Antibody Fv substitutions at the interface with a Streptomyces DUF6233 protein

A glutamine at the end of a helix stands out in the binding site of this DUF6233 domain-containing protein from Streptomyces: both chains of the starting antibody Fv converge on it. All structures and binding effects described here are computed, and none is measured in the laboratory.

Target sequence: MPEVQWRIQYGIGAVRRPVMVHTGDCSMGMARSRPTSREQAVQALTQGVEACPICRADSGLGMLEA

Starting design: VH: EVQLVQSGAEVKKPGSSVKVSCKASGYTSTINLYHWVRQAPGQGLEWIGYILRRTDETKYAQKFQGRVTLTSDKSTSTAYMELSSLRSEDTAVYYCARHEKPGKSRIVWGQGTTVTVSS VL: DIQMTQSPSSLSASVGDRVTITCRASEHVDVFLSWYQQKPGKVPKLLIYNADILEEGVPSRFSGSGSGTDFTLTISSLQPEDVATYYCQHSKNLPFTFGQGTRLEIK

Predicted structure:
């Protein structure tokens, strides 16, 4: 089975807004999330979508300074 | 106050290469994603690619794949864009732009570097 | 590649007018769309991100709306300093293309 590396969690409103970026194995928000590419995950974070405080997708994507 | 300072204007012949630098001054951000964008005279904005400076991951628009190389120098806080096999239609102002923080969309633009390709 | 088509290409309006500029994506981009303002002789400035979120420091007369393929930038009461070219840009998939721009002038 393909391994999902990143997911974007969407909100519950009529316009399903991205609200959080997760690692693929993060269980938070799974019902409202979709697999995404590394490139989409990076860009979502740069456009103000937050990283999950539990799985820390921003750290996993290498977007934070060491 | 964070600024992106780009290298000076370049005049190049067709077939040659140009390398534009983009140095961050006052840099304290934790995010290291640089976009490169160009604007031909009287025309709109065109996205070239990005580099994630910490990992050197690069992504390019297909139009530039094979001719553009984005690099960075962590010790000098400088990002570079090199464009090869220059043509007259590559005449443009080239911008670097960088996001300030993860989870924030604030973006800082360099002042632009004019590249003129003429025979 | 996802193409971004702006409408109109240019327009003139009077101070105080309500101005709308549209951007249409050739494919669904969810809400991954930004609006930029570029005043004559200046570098681009981010106005709106995620379709409808106003960037910090941007006057409240600017607003964005839309999702999917159809997006709108609105200036509720045009001011003289709003003379600029406006660009949309999507960030759904590579490449992150810009619209062709909309040039706004004061009558």
């Amino acid at each position: 089975m393909p391994e999902v590396q990143w997911r974007i969690q969407y909100g519950i409103g009529a316009v399903r807004r991205p609200v959080m970026v997760h690692t693929g194995d993060c269980s938070m928000g799974m019902a409202r999330s979709r697999p995404t590419s590394r490139e989409q995950a990076v860009q979502a974070l740069t456009q103000g979508v937050e990283a999950c405080p539990i799985c820390r997708a921003d750290s996993g994507l290498g977007m934070l300074e060491a | 106050e964070v600024q992106l300072v780009q290298s000076g204007a370049e005049v190049k012949k067709p077939g040659s290469s140009v390398k534009v630098s983009c140095k961050a001054s006052g840099y304290t951000s934790t995010i290291n994603l640089y976009h490169w964008v160009r604007q031909a005279p009287g025309q709109g904005l065109e996205w070239i690619g990005y580099i994630l400076r910490r990992t050197d991951e690069t992504k390019y628009a297909q139009k530039f794949q094979g001719r553009v190389t984005l690099t960075s120098d962590k010790s000098t806080s400088t990002a570079y864009m090199e464009l090869s096999s220059l043509r007259s239609e590559d005449t443009a102002v080239y911008y670097c732009a960088r996001h300030e923080k993860p989870g924030k969309s604030r973006i800082v633009w360099g002042q632009g570097t004019t590249v003129t390709v003429s025979s | 590649d996802i193409q971004m088509t702006q409408s109109p290409s240019s327009l003139s309006a009077s101070v105080g007018d309500r101005v709308t500029i549209t951007c249409r994506a050739s494919e669904h981009v969810d809400v991954f769309l930004s609006w930029y303002q570029q005043k004559p002789g200046k570098v681009p400035k981010l106005l709106i991100y995620n379709a409808d979120i106003l960037e910090e420091g941007v006057p409240s007369r600017f607003s964005g709306s839309g999702s999917g393929t159809d997006f709108t930038l609105t200036i509720s009461s045009l001011q003289p300093e709003d003379v600029a070219t406006y660009y949309c840009q999507h960030s759904k998939n590579l490449p992150f293309t810009f619209g062709q721009g909309t040039r706004l002038e004061i009558k």

Binder residues are labelled heavy or light and numbered sequentially along each chain. The glutamine, target Gln47, closes a helical stretch that also carries Arg38, Glu39, Val42 and Gln43. The light chain extends to target Arg17 and Pro18, and the heavy chain to the target's tail, Gly62 to Glu65. Each variant is built on the best design so far, called the incumbent.

(1) Once light L94P is introduced, the Fv is predicted to bind about as tightly as before. Leucine and proline at this CDR-L3 position both rest against target Glu39, so the ring appears to supply much the same nonpolar contact. The starting design remains the incumbent.

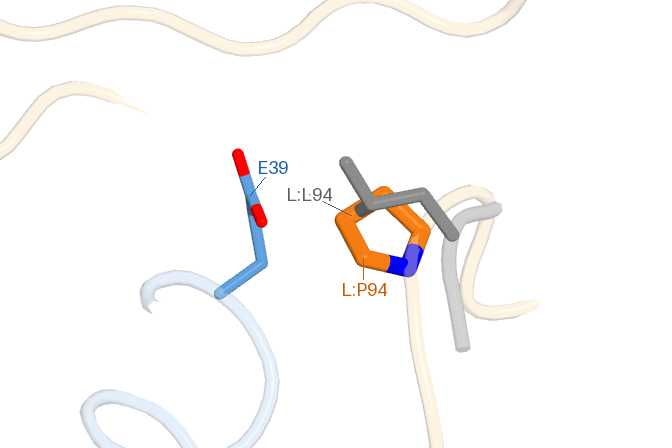
Light L94P beside target Glu39, with the old side chain in gray, the new one in orange and the target in blue. Only one of the repeated predictions is pictured each time, with dashes for its possible hydrogen bonds; the discussion ignores those that don't recur across predictions.

(2) For light F96L, the predicted outcome is a gain of affinity. The smaller CDR-L3 side chain keeps the contact with target Gln43, while light Ser91 shifts from target Gln43 to Gln47. An unfavorable approach between heavy Glu57 and target Glu39 disappears, as does the packing of heavy Ile31 on target Met63. Leucine may fit the helix more easily than a rigid ring does. This variant becomes the incumbent.

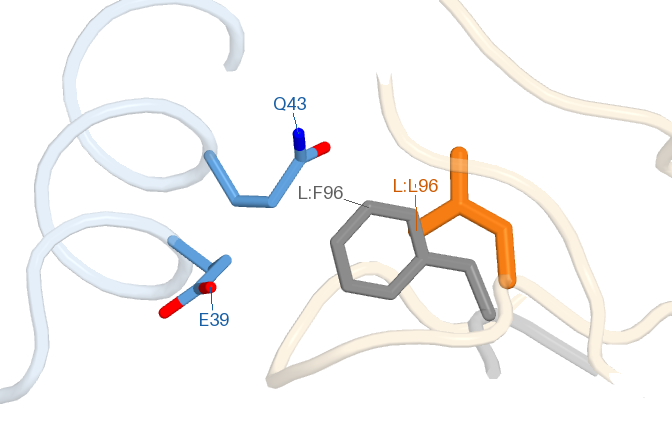
Light F96L with target Glu39 and Gln43.

(3) Swapped into the incumbent, heavy K104H does not appreciably alter modelled binding. Both residues at this CDR-H3 position only graze target Leu45, Thr46 and Gly48, which suggests little contribution from either side chain. Heavy Ile31 regains target Met63, but the substitution is not kept.

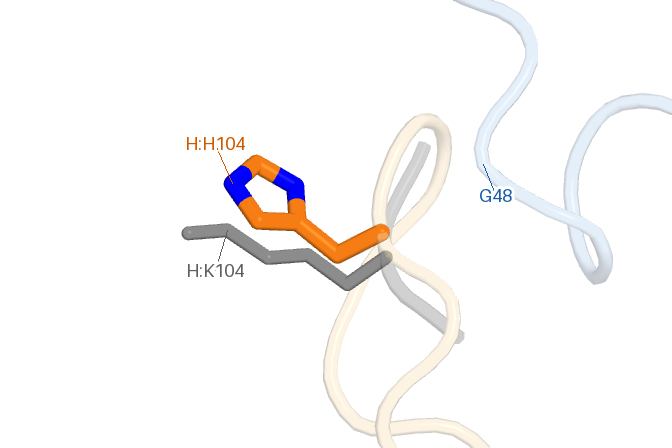
Heavy K104H near target Gly48.

(4) The computed interaction of the light L94T variant roughly keeps the strength of the incumbent's. Leucine lies against target Glu39 and Gln43, whereas threonine retains only Glu39 and adds hydrogen bonds to it through backbone and side chain. Heavy Gly103 loses its backbone hydrogen bond with target Leu45. These changes may cancel, and leucine stays.

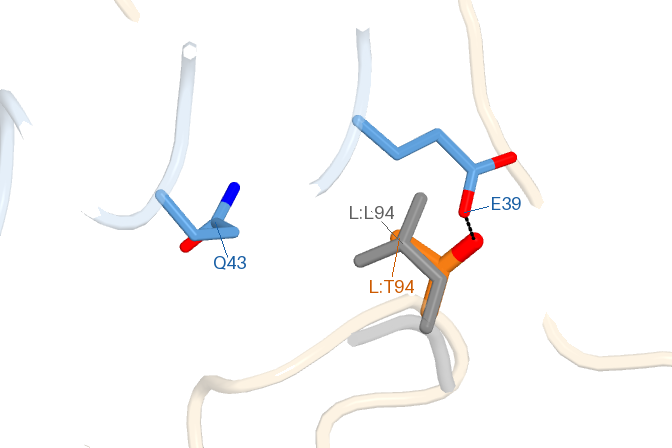
Light L94T with target Glu39 and Gln43.

(5) Once heavy K104S + light Y49D + light D52H are introduced, the Fv is predicted to be a far weaker binder. In the incumbent, heavy Lys104 is peripheral, light framework residue Tyr49 packs against target Gln47, and light Asp52 in CDR-L2 forms a salt bridge with target Arg17. The variant cannot be placed reliably on the target, so its contacts are unknown. Removing the acidic partner of Arg17 and replacing an aromatic surface with a charge are plausible costs, though neither is isolated. The set is rejected.

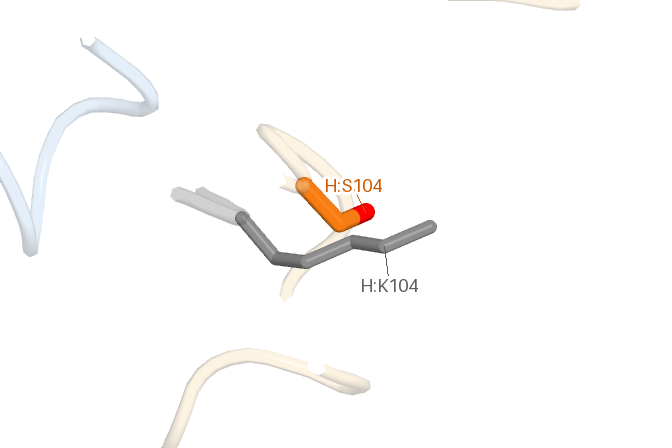
Heavy K104S, with no target residue close enough to be drawn.

(6) For light F32W, the prediction is higher affinity. Phenylalanine in CDR-L1 contacts target Pro18, Ala44 and Gln47. Tryptophan keeps these and reaches target Ile8, Gln40 and Val49, suggesting that the larger indole fills a mostly hydrophobic patch more completely. Elsewhere, heavy Ile31 recovers target Met63 and light Ser91 stops packing against target Gln47. The substitution is carried forward.

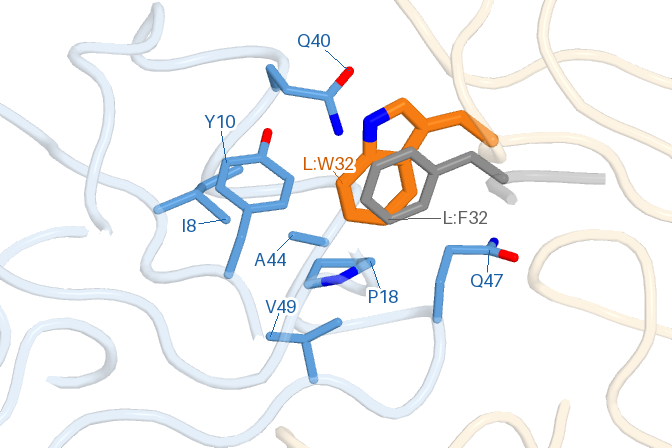
Light F32W among target Ile8, Tyr10, Pro18, Gln40, Ala44, Gln47 and Val49.

(7) Swapped into the incumbent, heavy Y50H + heavy R53L + heavy S105L severely impair predicted binding. In CDR-H2, heavy Leu53 cannot replace the arginine's salt bridge with target Glu65, and heavy His50 brushes only target Gln43, where tyrosine also approaches Glu39 and Val42. Heavy Thr30 loses its backbone hydrogen bond with target Glu65 as well. New packing, by heavy Leu105 on target Gln47 and heavy Arg54 on target Gly62, does not compensate. A looser hold on the tail is a likely factor, but the substitutions cannot be separated here. None is retained.

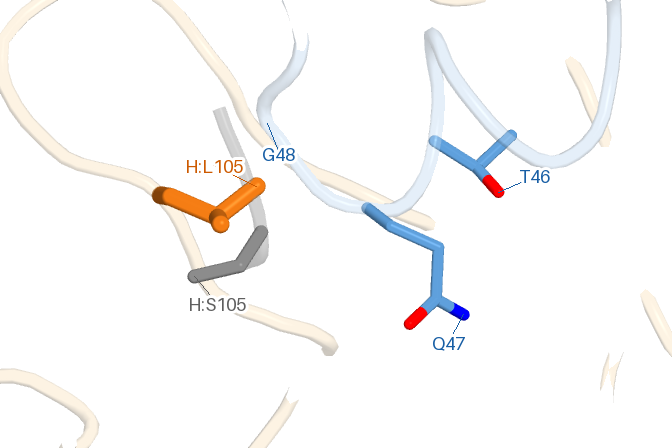
Heavy S105L with target Thr46, Gln47 and Gly48.

(8) The modelled interaction of the heavy Y50F variant loses strength against the incumbent. Tyrosine skims target Glu39, Val42 and Gln43, while phenylalanine stays near Gln43 alone. Heavy Asn32 also loses a hydrogen bond to the backbone of target Leu64. The hydroxyl may suit these partly polar surroundings, although such marginal contacts do not fully explain the loss. Tyrosine stays.

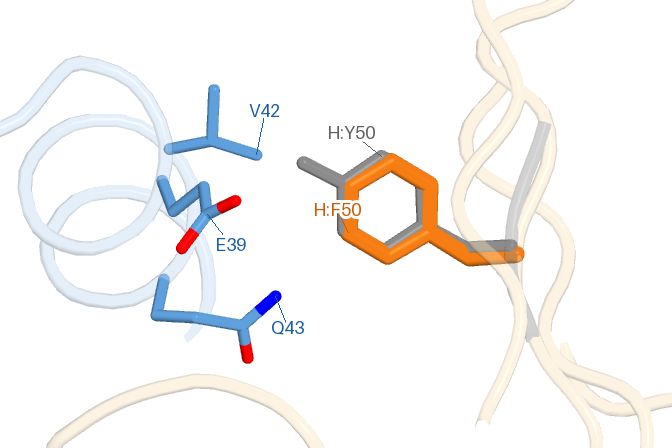
Heavy Y50F with target Glu39, Val42 and Gln43.

(9) With heavy P102L in place, the Fv is expected to be neither clearly tighter nor weaker. Proline in CDR-H3 sits against target Asp58 and Leu64, and leucine against Leu45, Asp58 and Met63. Heavy Lys104 gains a backbone hydrogen bond with target Gly48, light Ser91 replaces light Ser34 in bonding to target Gln47, and heavy Arg98 loses a salt bridge with target Glu65. The trade appears even, and the incumbent stands.

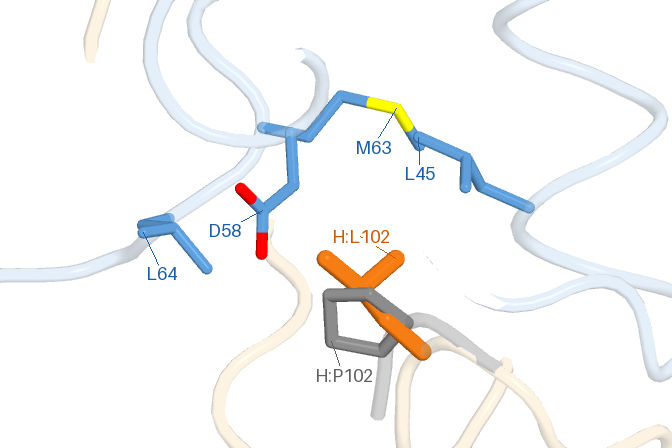
Heavy P102L with target Leu45, Asp58, Met63 and Leu64.

(10) For heavy K104N + light V29I + light W32F, the predicted outcome is a loss of affinity. Heavy position 104 remains marginal, and light position 29 has no stable target contact with either side chain. Light Phe32 holds target Pro18 and Ala44 but gives up Ile8, Gln40, Gln47 and Val49. Given variant 6, this reversal is the likeliest cause, though the other substitutions may contribute. The variant is discarded.

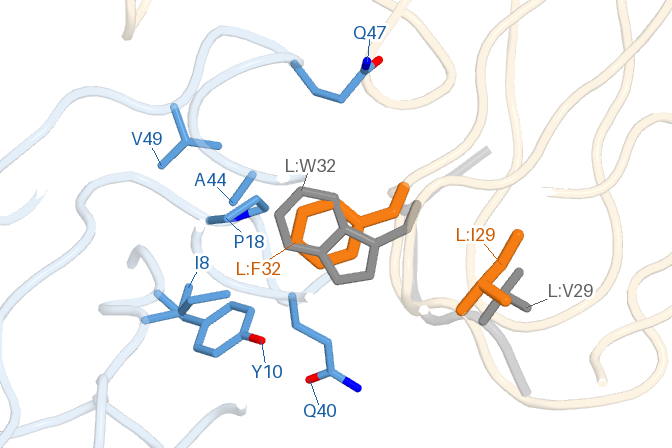
Light W32F + light V29I with target residues including Ile8, Pro18, Ala44 and Val49.

(11) Swapped into the incumbent, heavy L52I + heavy T55I + light Y49V boost predicted binding. Both CDR-H2 positions go from glancing contact to packing, heavy Ile52 against target Val42 and heavy Ile55 against target Gly62. Branched nonpolar side chains plausibly suit the valine and the open surface of a glycine. Light Val49 largely gives up the tyrosine's contact with target Gln47, but heavy Ser105 now packs there. Light Ser91 takes over the Gln47 hydrogen bond from light Ser34 and bonds through its backbone to target Gln40, while heavy Arg98 loses its salt bridge with target Glu65. No single substitution can be credited, and all three enter the incumbent.

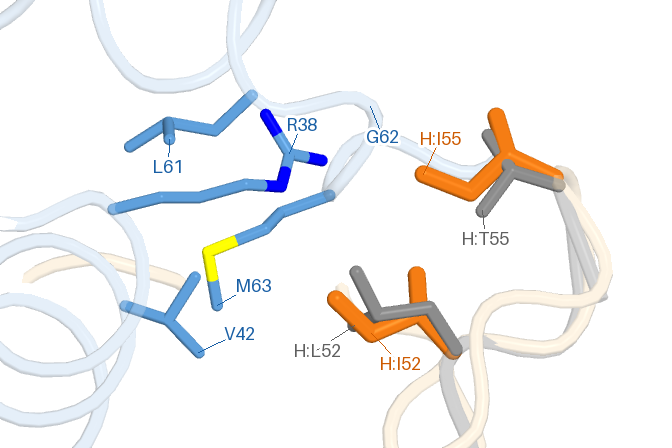
Heavy L52I + heavy T55I with target Arg38, Val42, Leu61, Gly62 and Met63.

(12) The computed interaction of the heavy S29G + heavy I55Q + heavy G103L variant is weaker than the incumbent's. Heavy position 29 stays at the fringe of target Glu65, and heavy Gln55 still meets target Gly62. Heavy Leu103, however, loses the glycine's backbone hydrogen bond with target Leu45, and heavy-chain contacts with target Asp58, Met63 and Glu65 lapse. Glycine may allow a CDR-H3 shape that leucine disfavors, although this substitution is not tested alone. The set is dropped.

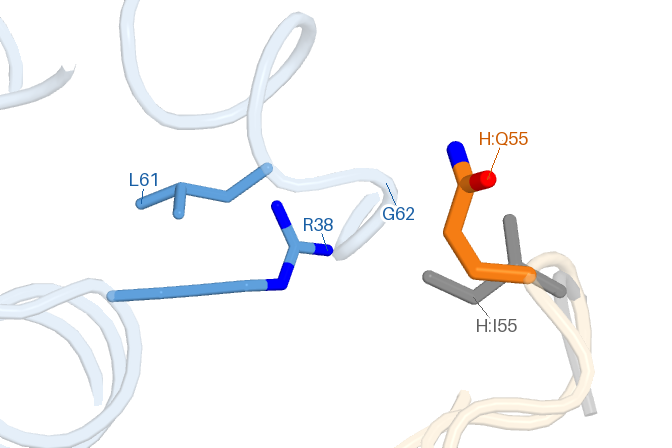
Heavy I55Q with target Arg38, Leu61 and Gly62.

(13) Once heavy R106L is introduced, the Fv becomes a weaker binder in the prediction. Neither residue at this CDR-H3 position touches the target consistently, and the only contact change is added packing of heavy Ile52 on target Met63. The contacts do not explain the result, which could reflect loop shape or charge. Arginine is retained.

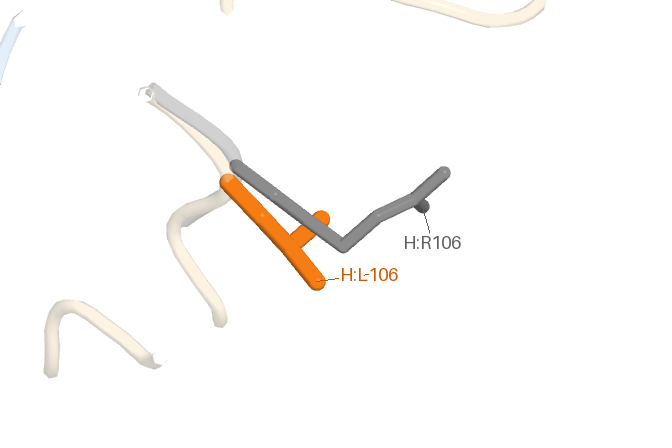
Heavy R106L, with no target residue near enough to be shown.

(14) For light L94P, now on the current incumbent, the predicted outcome is essentially no change in affinity. Proline again preserves packing against target Glu39. Heavy Leu33 and Ile52 gain contact with target Met63, heavy Asn32 exchanges target Glu65 for the Leu64 backbone, and light Ser91 loses target Gln43 and Gln47. The result agrees with variant 1, and leucine is kept.

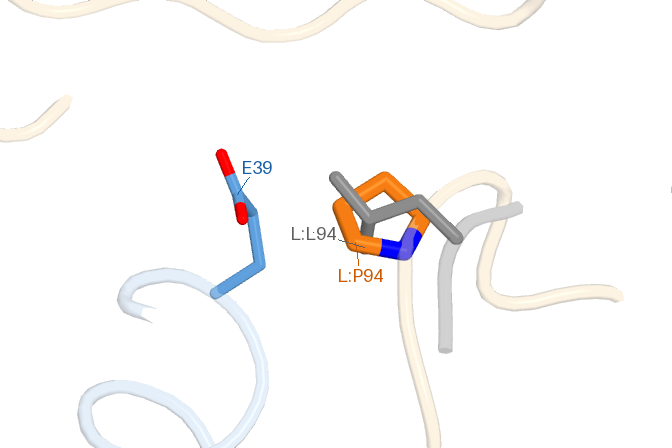
Light L94P next to target Glu39.

(15) Swapped into the incumbent, heavy T30G leaves modelled binding about the same. Threonine in CDR-H1 is only loosely associated with target Met63 and Glu65, and glycine is similarly marginal to these and Leu64. The side chain seems dispensable, but removing it brings no advantage and the incumbent stands.

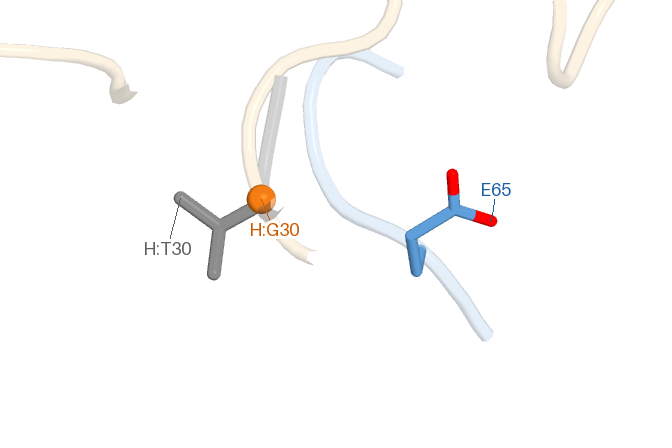
Heavy T30G near target Glu65.

The best design overall is variant 11, which carries heavy L52I + heavy T55I + light F32W + light Y49V + light F96L. It is predicted to bind far better than the starting design, and its interface is modelled with moderate confidence.

Final design: VH: EVQLVQSGAEVKKPGSSVKVSCKASGYTSTINLYHWVRQAPGQGLEWIGYIIRRIDETKYAQKFQGRVTLTSDKSTSTAYMELSSLRSEDTAVYYCARHEKPGKSRIVWGQGTTVTVSS VL: DIQMTQSPSSLSASVGDRVTITCRASEHVDVWLSWYQQKPGKVPKLLIVNADILEEGVPSRFSGSGSGTDFTLTISSLQPEDVATYYCQHSKNLPLTFGQGTRLEIK

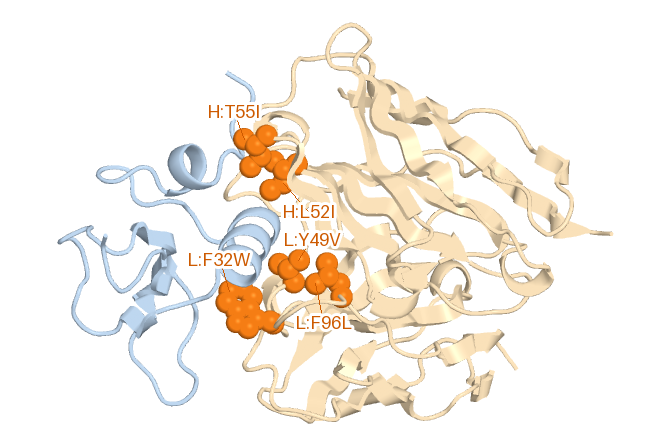
The final complex, with the target in pale blue, the binder in pale orange and side chains that differ from the start as orange spheres.

Against this target, the predictions favor nonpolar side chains sized to the local surface. The clearest cases are tryptophan at light 32, covering target Ile8, Pro18, Ala44 and Val49, and leucine in place of phenylalanine at light 96, against target Gln43. Isoleucines at heavy 52 and 55, facing target Val42 and Gly62, are favored as a group with valine at light 49.

The favored design also keeps complementary charges: heavy Arg53, Glu57 and Lys59 pair with target Glu65, Arg38 and Glu39, respectively, and light Asp52 with target Arg17. Heavy Gly103 bonds to the backbone of target Leu45, while heavy Ser105, light Asn50 and light Ser91 surround target Gln47. The single substitutions tried at light 94 and heavy 30, 102 and 104 make little predicted difference. The predictions argue against shrinking light Trp32, removing the hydroxyl of heavy Tyr50 or replacing heavy Arg106 with leucine. Less directly, since the evidence comes from combined substitutions, they disfavor bulk at heavy 103, an acidic residue at light 49, and loss of the salt bridges made by heavy Arg53 and light Asp52.